User: The target is a subunit of a meta-cleavage enzyme from Pseudomonadota: MARYEVDRLIQDMSKKEGLIGRVIDTPSDVFEEYGLTPPERTALLEGTPQALASIGVHPILQMHYLMYKNPEMATHVSIKDYSDMLKGGA

The starting antibody Fv, numbered sequentially along its heavy (HC) and light (LC) chains, is: VH: QVQLQESGPGLVKPSQTLSLTCSFSGFSLSDSYVAVGWIRQPSGKGLEWLAHIDWKDNKYYNPSLKSRLTISKDTSKNQVSLKITSVTAADTAVYFCAHIFEDTLSLHYWGQGTLVTVSS VL: DIQMTQSTSSLSASVGDRVTITCRASQSINDKLNWYQQKPGKAVKLLIYYADSLKSGVPSRFSGSGSGTDYTLTISSLQQEDFATYFCQQFEGSPLTFGQGTKLEIK

Expert: All structures and effects here are computed by comparing predicted interfaces, and none is measured.

User: Is binding better after LC Y49F, or not?

Expert: It's predicted to be worse. LC Tyr49, a framework residue, rests against target Pro39 and Thr42. Phenylalanine keeps the ring but yields no reliable pose, which suggests the hydroxyl matters.

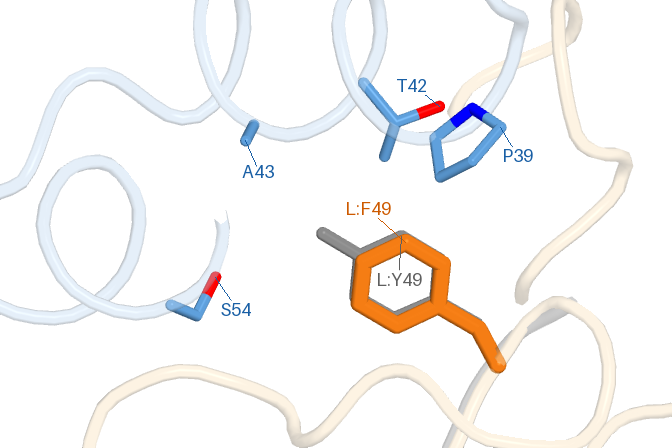
LC Y49F near target Pro39 and Thr42, with the old side chain gray, the new one orange and target residues blue. Each close-up shows one of several predicted models, with close polar atoms joined by dashes; only those that persist from model to model count as bonds in the text.

User: Relative to the running best, is the LC Y49H design a tighter or a looser binder?

Expert: Looser, by prediction, with no dependable placement. The smaller, more polar ring may be a poor substitute for tyrosine against target Pro39 and Thr42.

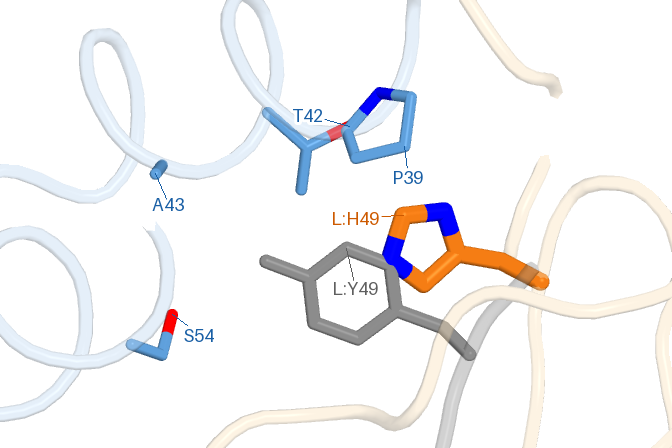
LC Y49H beside target Pro39, Thr42 and Ala43.

User: Explain what HC H108K does to binding.

Expert: It impairs predicted binding. HC His108 in CDR-H3 lies against target Glu46 and hydrogen-bonds to it. Lysine offers a complementary charge, yet the pose becomes uncertain, so histidine's geometry may matter more than charge.

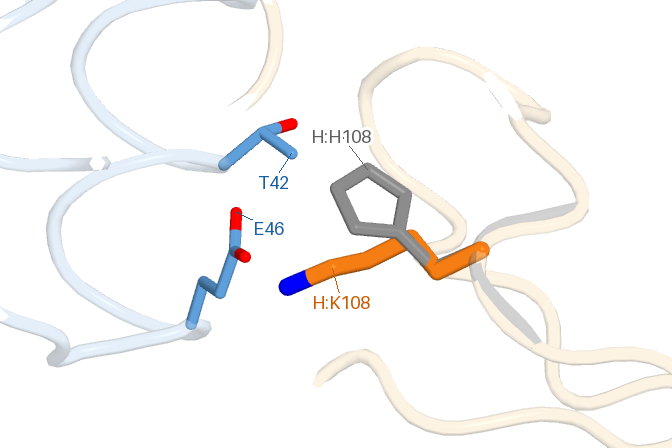
HC H108K with target Thr42 and Glu46.

User: Does the HC Y33F design bind more tightly than the running best?

Expert: No, about as tightly in the predictions, so tyrosine stays. HC Tyr33 in CDR-H1 touches target Ser28 and Leu45. Phenylalanine keeps both and adds target Pro27 and Phe31, without evident benefit.

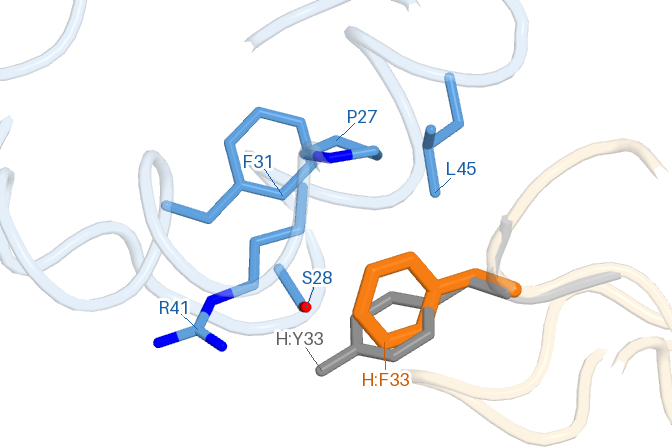
HC Y33F among target Pro27, Ser28, Phe31 and Leu45.

User: Should HC Y109T with LC Y49W go into affinity maturation?

Expert: No; the pair is predicted to undermine binding. HC Tyr109 in CDR-H3 only grazes target Glu46, while LC Tyr49 meets target Pro39 and Thr42. The new complex is unresolved. Tryptophan may be too bulky, but neither swap can be blamed alone.

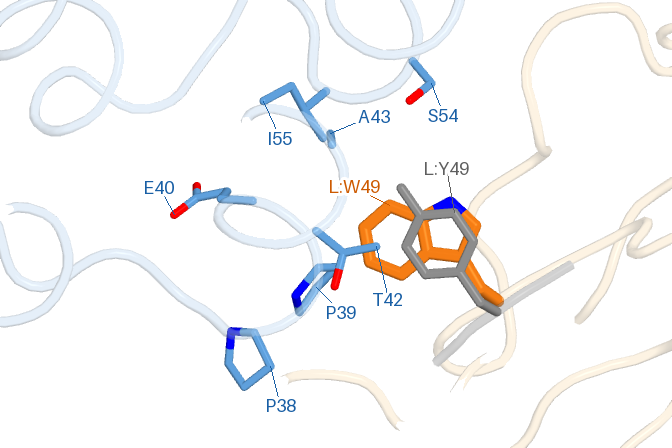
LC Y49W near target Pro38, Pro39 and Thr42.

User: What's HC D103S likely to do to binding?

Expert: Diminish it, the predictions say. HC Asp103 in CDR-H3 sits against target Pro38 and Arg41. Serine leaves the docking in doubt, perhaps because it shortens the side chain and removes a negative charge near that arginine.

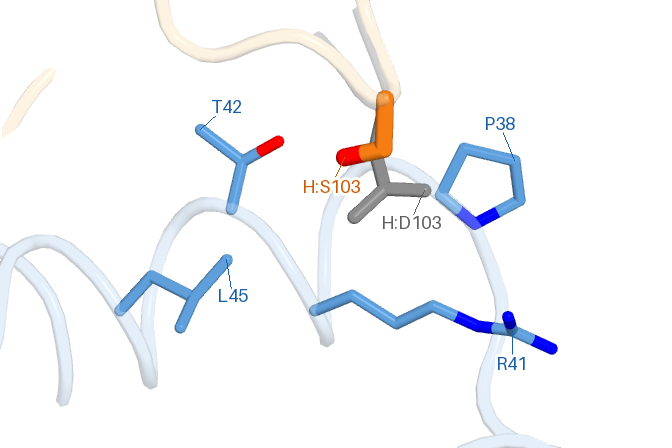
HC D103S with target Pro38 and Arg41.

User: Is binding better after HC D31K, or not?

Expert: Better, yes, as modelled, and this becomes the running best. Neither residue at this CDR-H1 position holds a steady target contact, so the effect seems indirect. HC Tyr109 gains a hydrogen bond to target Glu46, HC Tyr33 replaces HC Ser32 against target Pro27, and LC Ser56 loses its hydrogen bond to target Thr48.

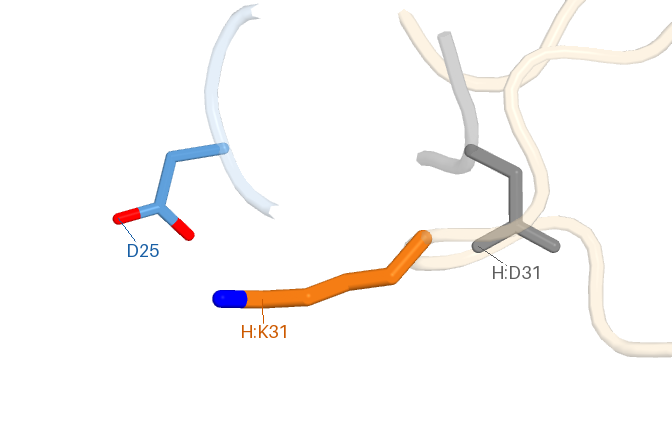
HC D31K with target Asp25.

User: Is the LC Y50I design tighter or looser than the running best?

Expert: Far looser, by prediction. LC Tyr50 in CDR-L2 covers target Pro38 and Pro39, and isoleucine gives no trustworthy pose. Aromatic faces pack well against proline rings, a fit that a branched side chain probably cannot copy.

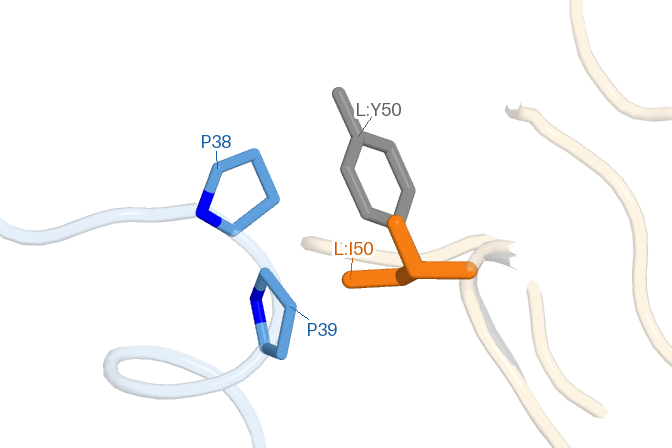
LC Y50I beside target Pro38 and Pro39.

User: Explain what HC S106G does to binding.

Expert: It severely impairs modelled binding. HC Ser106 only brushes target Thr42, so its contacts don't explain why the pose turns unreliable. Glycine might make CDR-H3 too flexible.

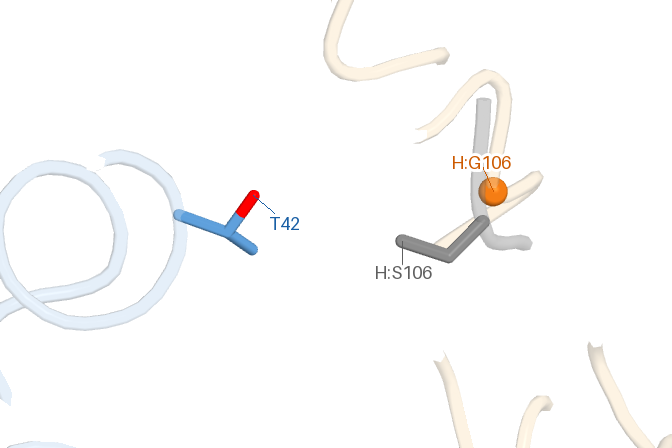
HC S106G with target Thr42.

User: Does the design with HC D103M and LC S56W bind more tightly than the running best?

Expert: No, it's expected to bind far less tightly. HC Asp103 meets target Pro38 and Arg41, and LC Ser56 in CDR-L2 meets target Gln50 and Ala51. With both replaced, no clear arrangement emerges. Lost charge, added bulk or both could be responsible.

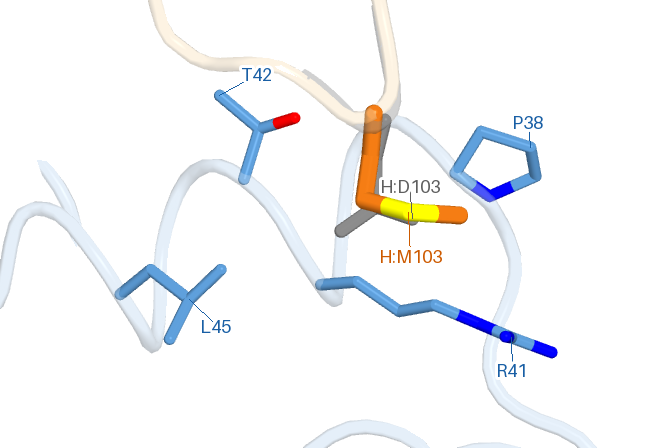
HC D103M near target Pro38, Arg41 and Leu45.

User: Should HC F101N go into affinity maturation?

Expert: No; it sharply undermines predicted binding. HC Phe101 in CDR-H3 spans target Thr42, Leu45 and Glu46 along a helix. Small, polar asparagine presumably cannot replace that broad nonpolar surface, and the antibody's placement becomes uncertain.

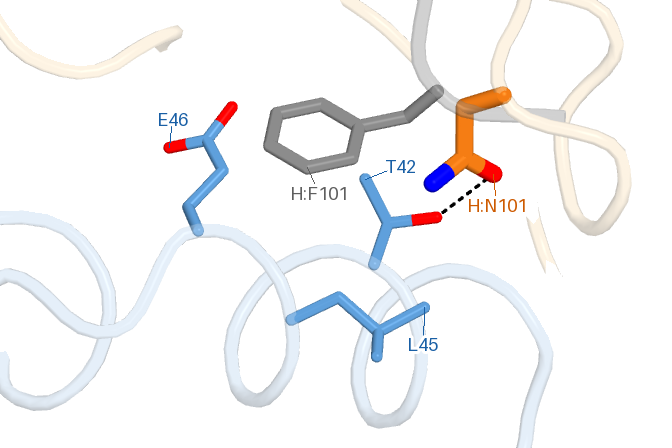
HC F101N with target Thr42, Leu45 and Glu46.

User: What are LC S53T and LC P95R together likely to do to binding?

Expert: Likely enhance it, going by the predictions, and both join the running best. In CDR-L2, LC Ser53 hardly reaches target Pro39, whereas threonine, with its extra methyl, settles against it. LC position 95 in CDR-L3 has no lasting target contact before or after. The new packing may help, but neither swap is tested alone.

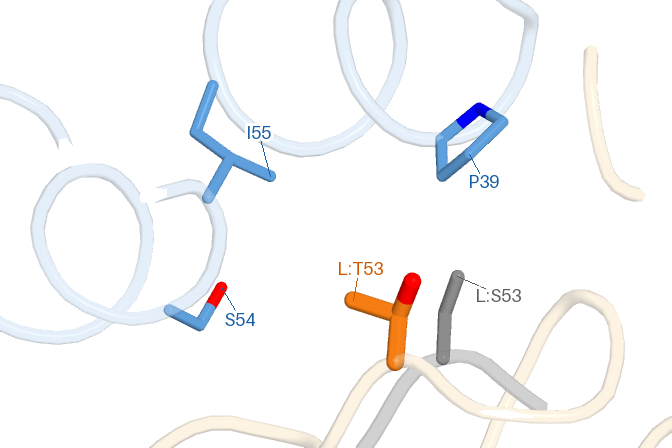
LC S53T near target Pro39, Ser54 and Ile55.

User: Is binding better after LC S56R, or not?

Expert: It's predicted to be much worse. In the running best, LC Ser56 hydrogen-bonds to target Glu46 and touches target Gln50. Arginine produces no credible pose, possibly because its long side chain lacks room.

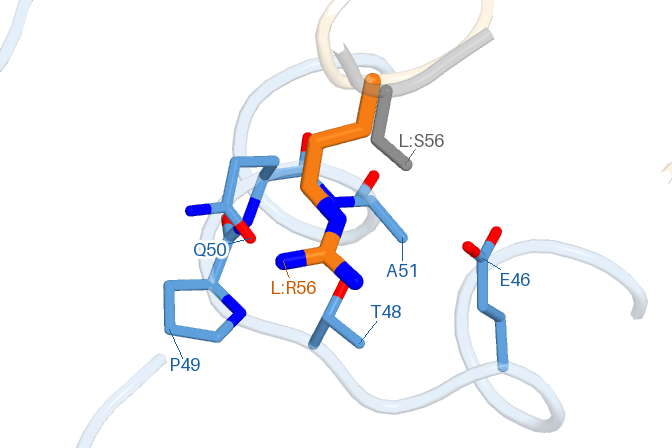
LC S56R among target Glu46, Thr48 and Gln50.

User: Is the HC Y33G design tighter or looser than the running best?

Expert: Tighter, as computed, so the swap is kept. HC Tyr33 leans on target Pro27 and Ser28, while glycine only skims target Ser28 and Leu45. Neighbouring HC Ser32 now contacts target Pro27 and hydrogen-bonds to target Ser28. Removing the ring may let the loop settle closer.

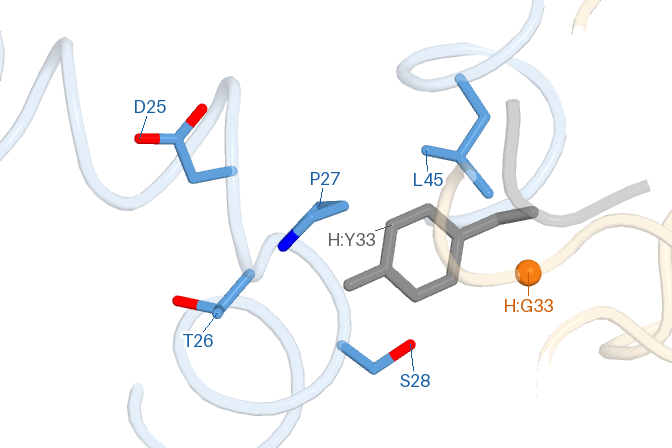
HC Y33G with target Pro27, Ser28 and Leu45.

User: Explain what LC Y49H does to binding in this running best.

Expert: It greatly impairs predicted binding. Histidine retains tyrosine's contacts with target Pro39 and Thr42, but hydrogen bonds vanish elsewhere: HC Ser32 to target Ser28, HC His108 to target Glu46, and LC Ser56 to target Thr48, a bond the running best has regained. The swap may shift how both chains sit.

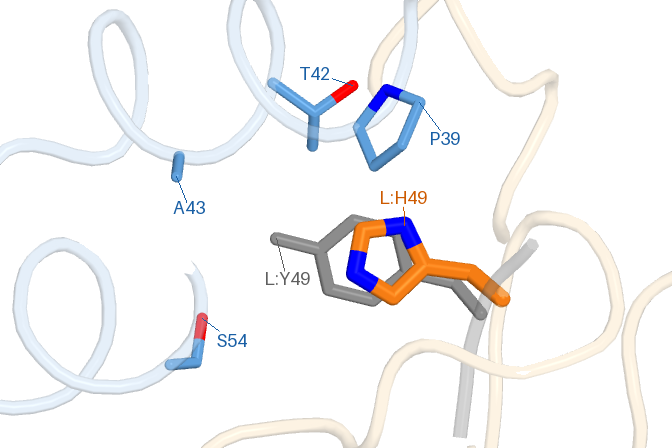
LC Y49H near target Pro39, Thr42 and Ser54.

User: Does the HC D103Y design bind more tightly than the running best?

Expert: No, less tightly, as modelled. Tyrosine keeps aspartate's contacts with target Pro38 and Arg41, adds target Phe31 and Leu45, and hydrogen-bonds to target Ser28. Meanwhile LC Ser56 trades hydrogen bonds with target Thr48 and Gln50 for bonding to target Glu46. As with serine here, the missing negative charge may be the cost.

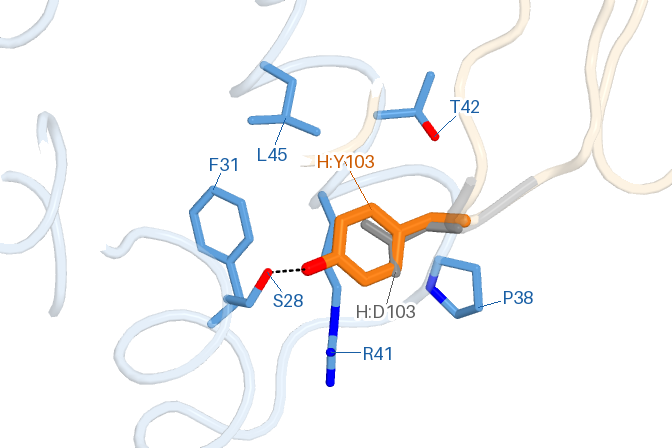
HC D103Y among target Ser28, Phe31, Pro38 and Arg41.

User: Should LC Y49M go into affinity maturation?

Expert: No; it's expected to undermine binding badly. Methionine keeps tyrosine's contact with target Thr42 but loses target Pro39, and LC Ser56 loses its hydrogen bonds to target Thr48 and Gln50. With the other swaps here, this suggests that both tyrosine's ring and its hydroxyl matter.

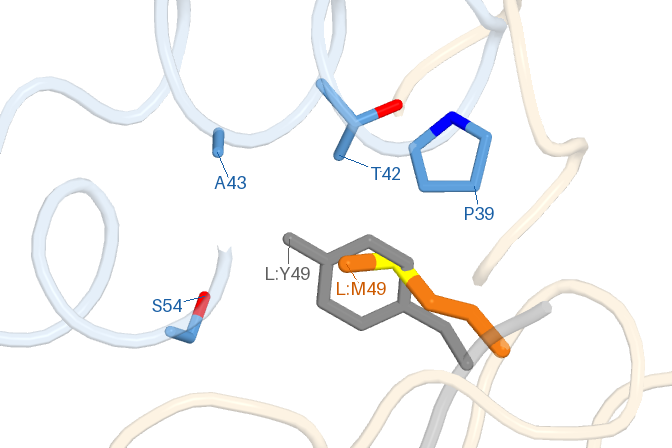
LC Y49M beside target Pro39 and Thr42.

User: What's LC S56G likely to do to binding?

Expert: It's predicted to enhance it, and the swap is kept. LC Ser56 hydrogen-bonds to target Thr48 and Gln50 and rests against target Gln50 and Ala51. Glycine merely grazes target Gln50, Ala51 and Ser54, so contacts don't explain the gain. A tight space could favor glycine, consistent with the arginine and tryptophan designs.

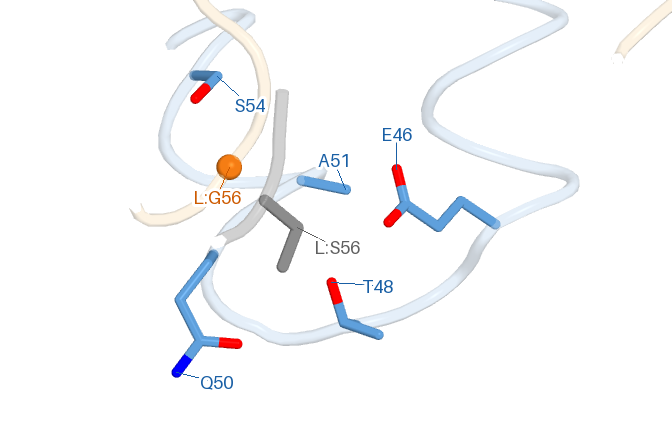
LC S56G with target Thr48, Gln50, Ala51 and Ser54.

User: Which design is best overall?

Expert: The one carrying HC D31K and Y33G with LC S53T, S56G and P95R. It's predicted to bind far better than the start, with a confidently modelled interface: VH: QVQLQESGPGLVKPSQTLSLTCSFSGFSLSKSGVAVGWIRQPSGKGLEWLAHIDWKDNKYYNPSLKSRLTISKDTSKNQVSLKITSVTAADTAVYFCAHIFEDTLSLHYWGQGTLVTVSS VL: DIQMTQSTSSLSASVGDRVTITCRASQSINDKLNWYQQKPGKAVKLLIYYADTLKGGVPSRFSGSGSGTDYTLTISSLQQEDFATYFCQQFEGSRLTFGQGTKLEIK

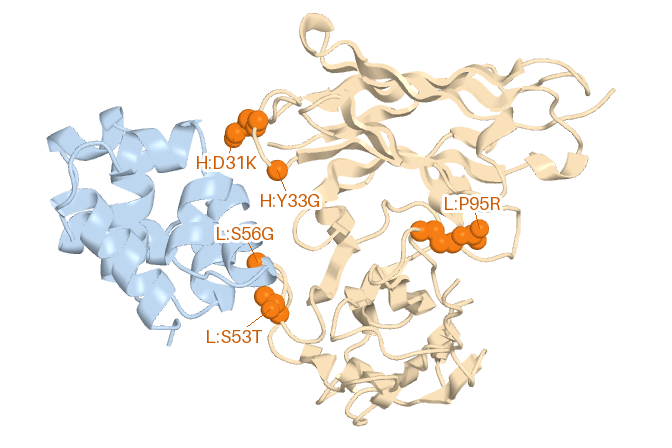
The final complex, with the target pale blue, the binder pale orange and side chains that differ from the start as orange spheres.

User: What does this target want from a binder?

Expert: The predictions favor aromatic packing along the target helix from Pro38 to Glu46: LC Tyr49 on target Pro39 and Thr42, LC Tyr50 on both prolines, and HC Phe101 on target Thr42, Leu45 and Glu46. They also favor acidic HC Asp103 beside target Arg41 and HC His108 hydrogen-bonding to target Glu46. HC Thr104 and Tyr109 add hydrogen bonds to target Thr42 and Glu46 respectively, though neither is swapped alone.

Around that core, they favor glycine at HC 33 and LC 56, lysine at HC 31, and LC Thr53 with LC Arg95 as a pair. They disfavor replacing the core aromatics or HC Asp103, lysine at HC 108, glycine at HC 106, and bulk at LC 56. Extra contacts alone do not ensure better predicted binding.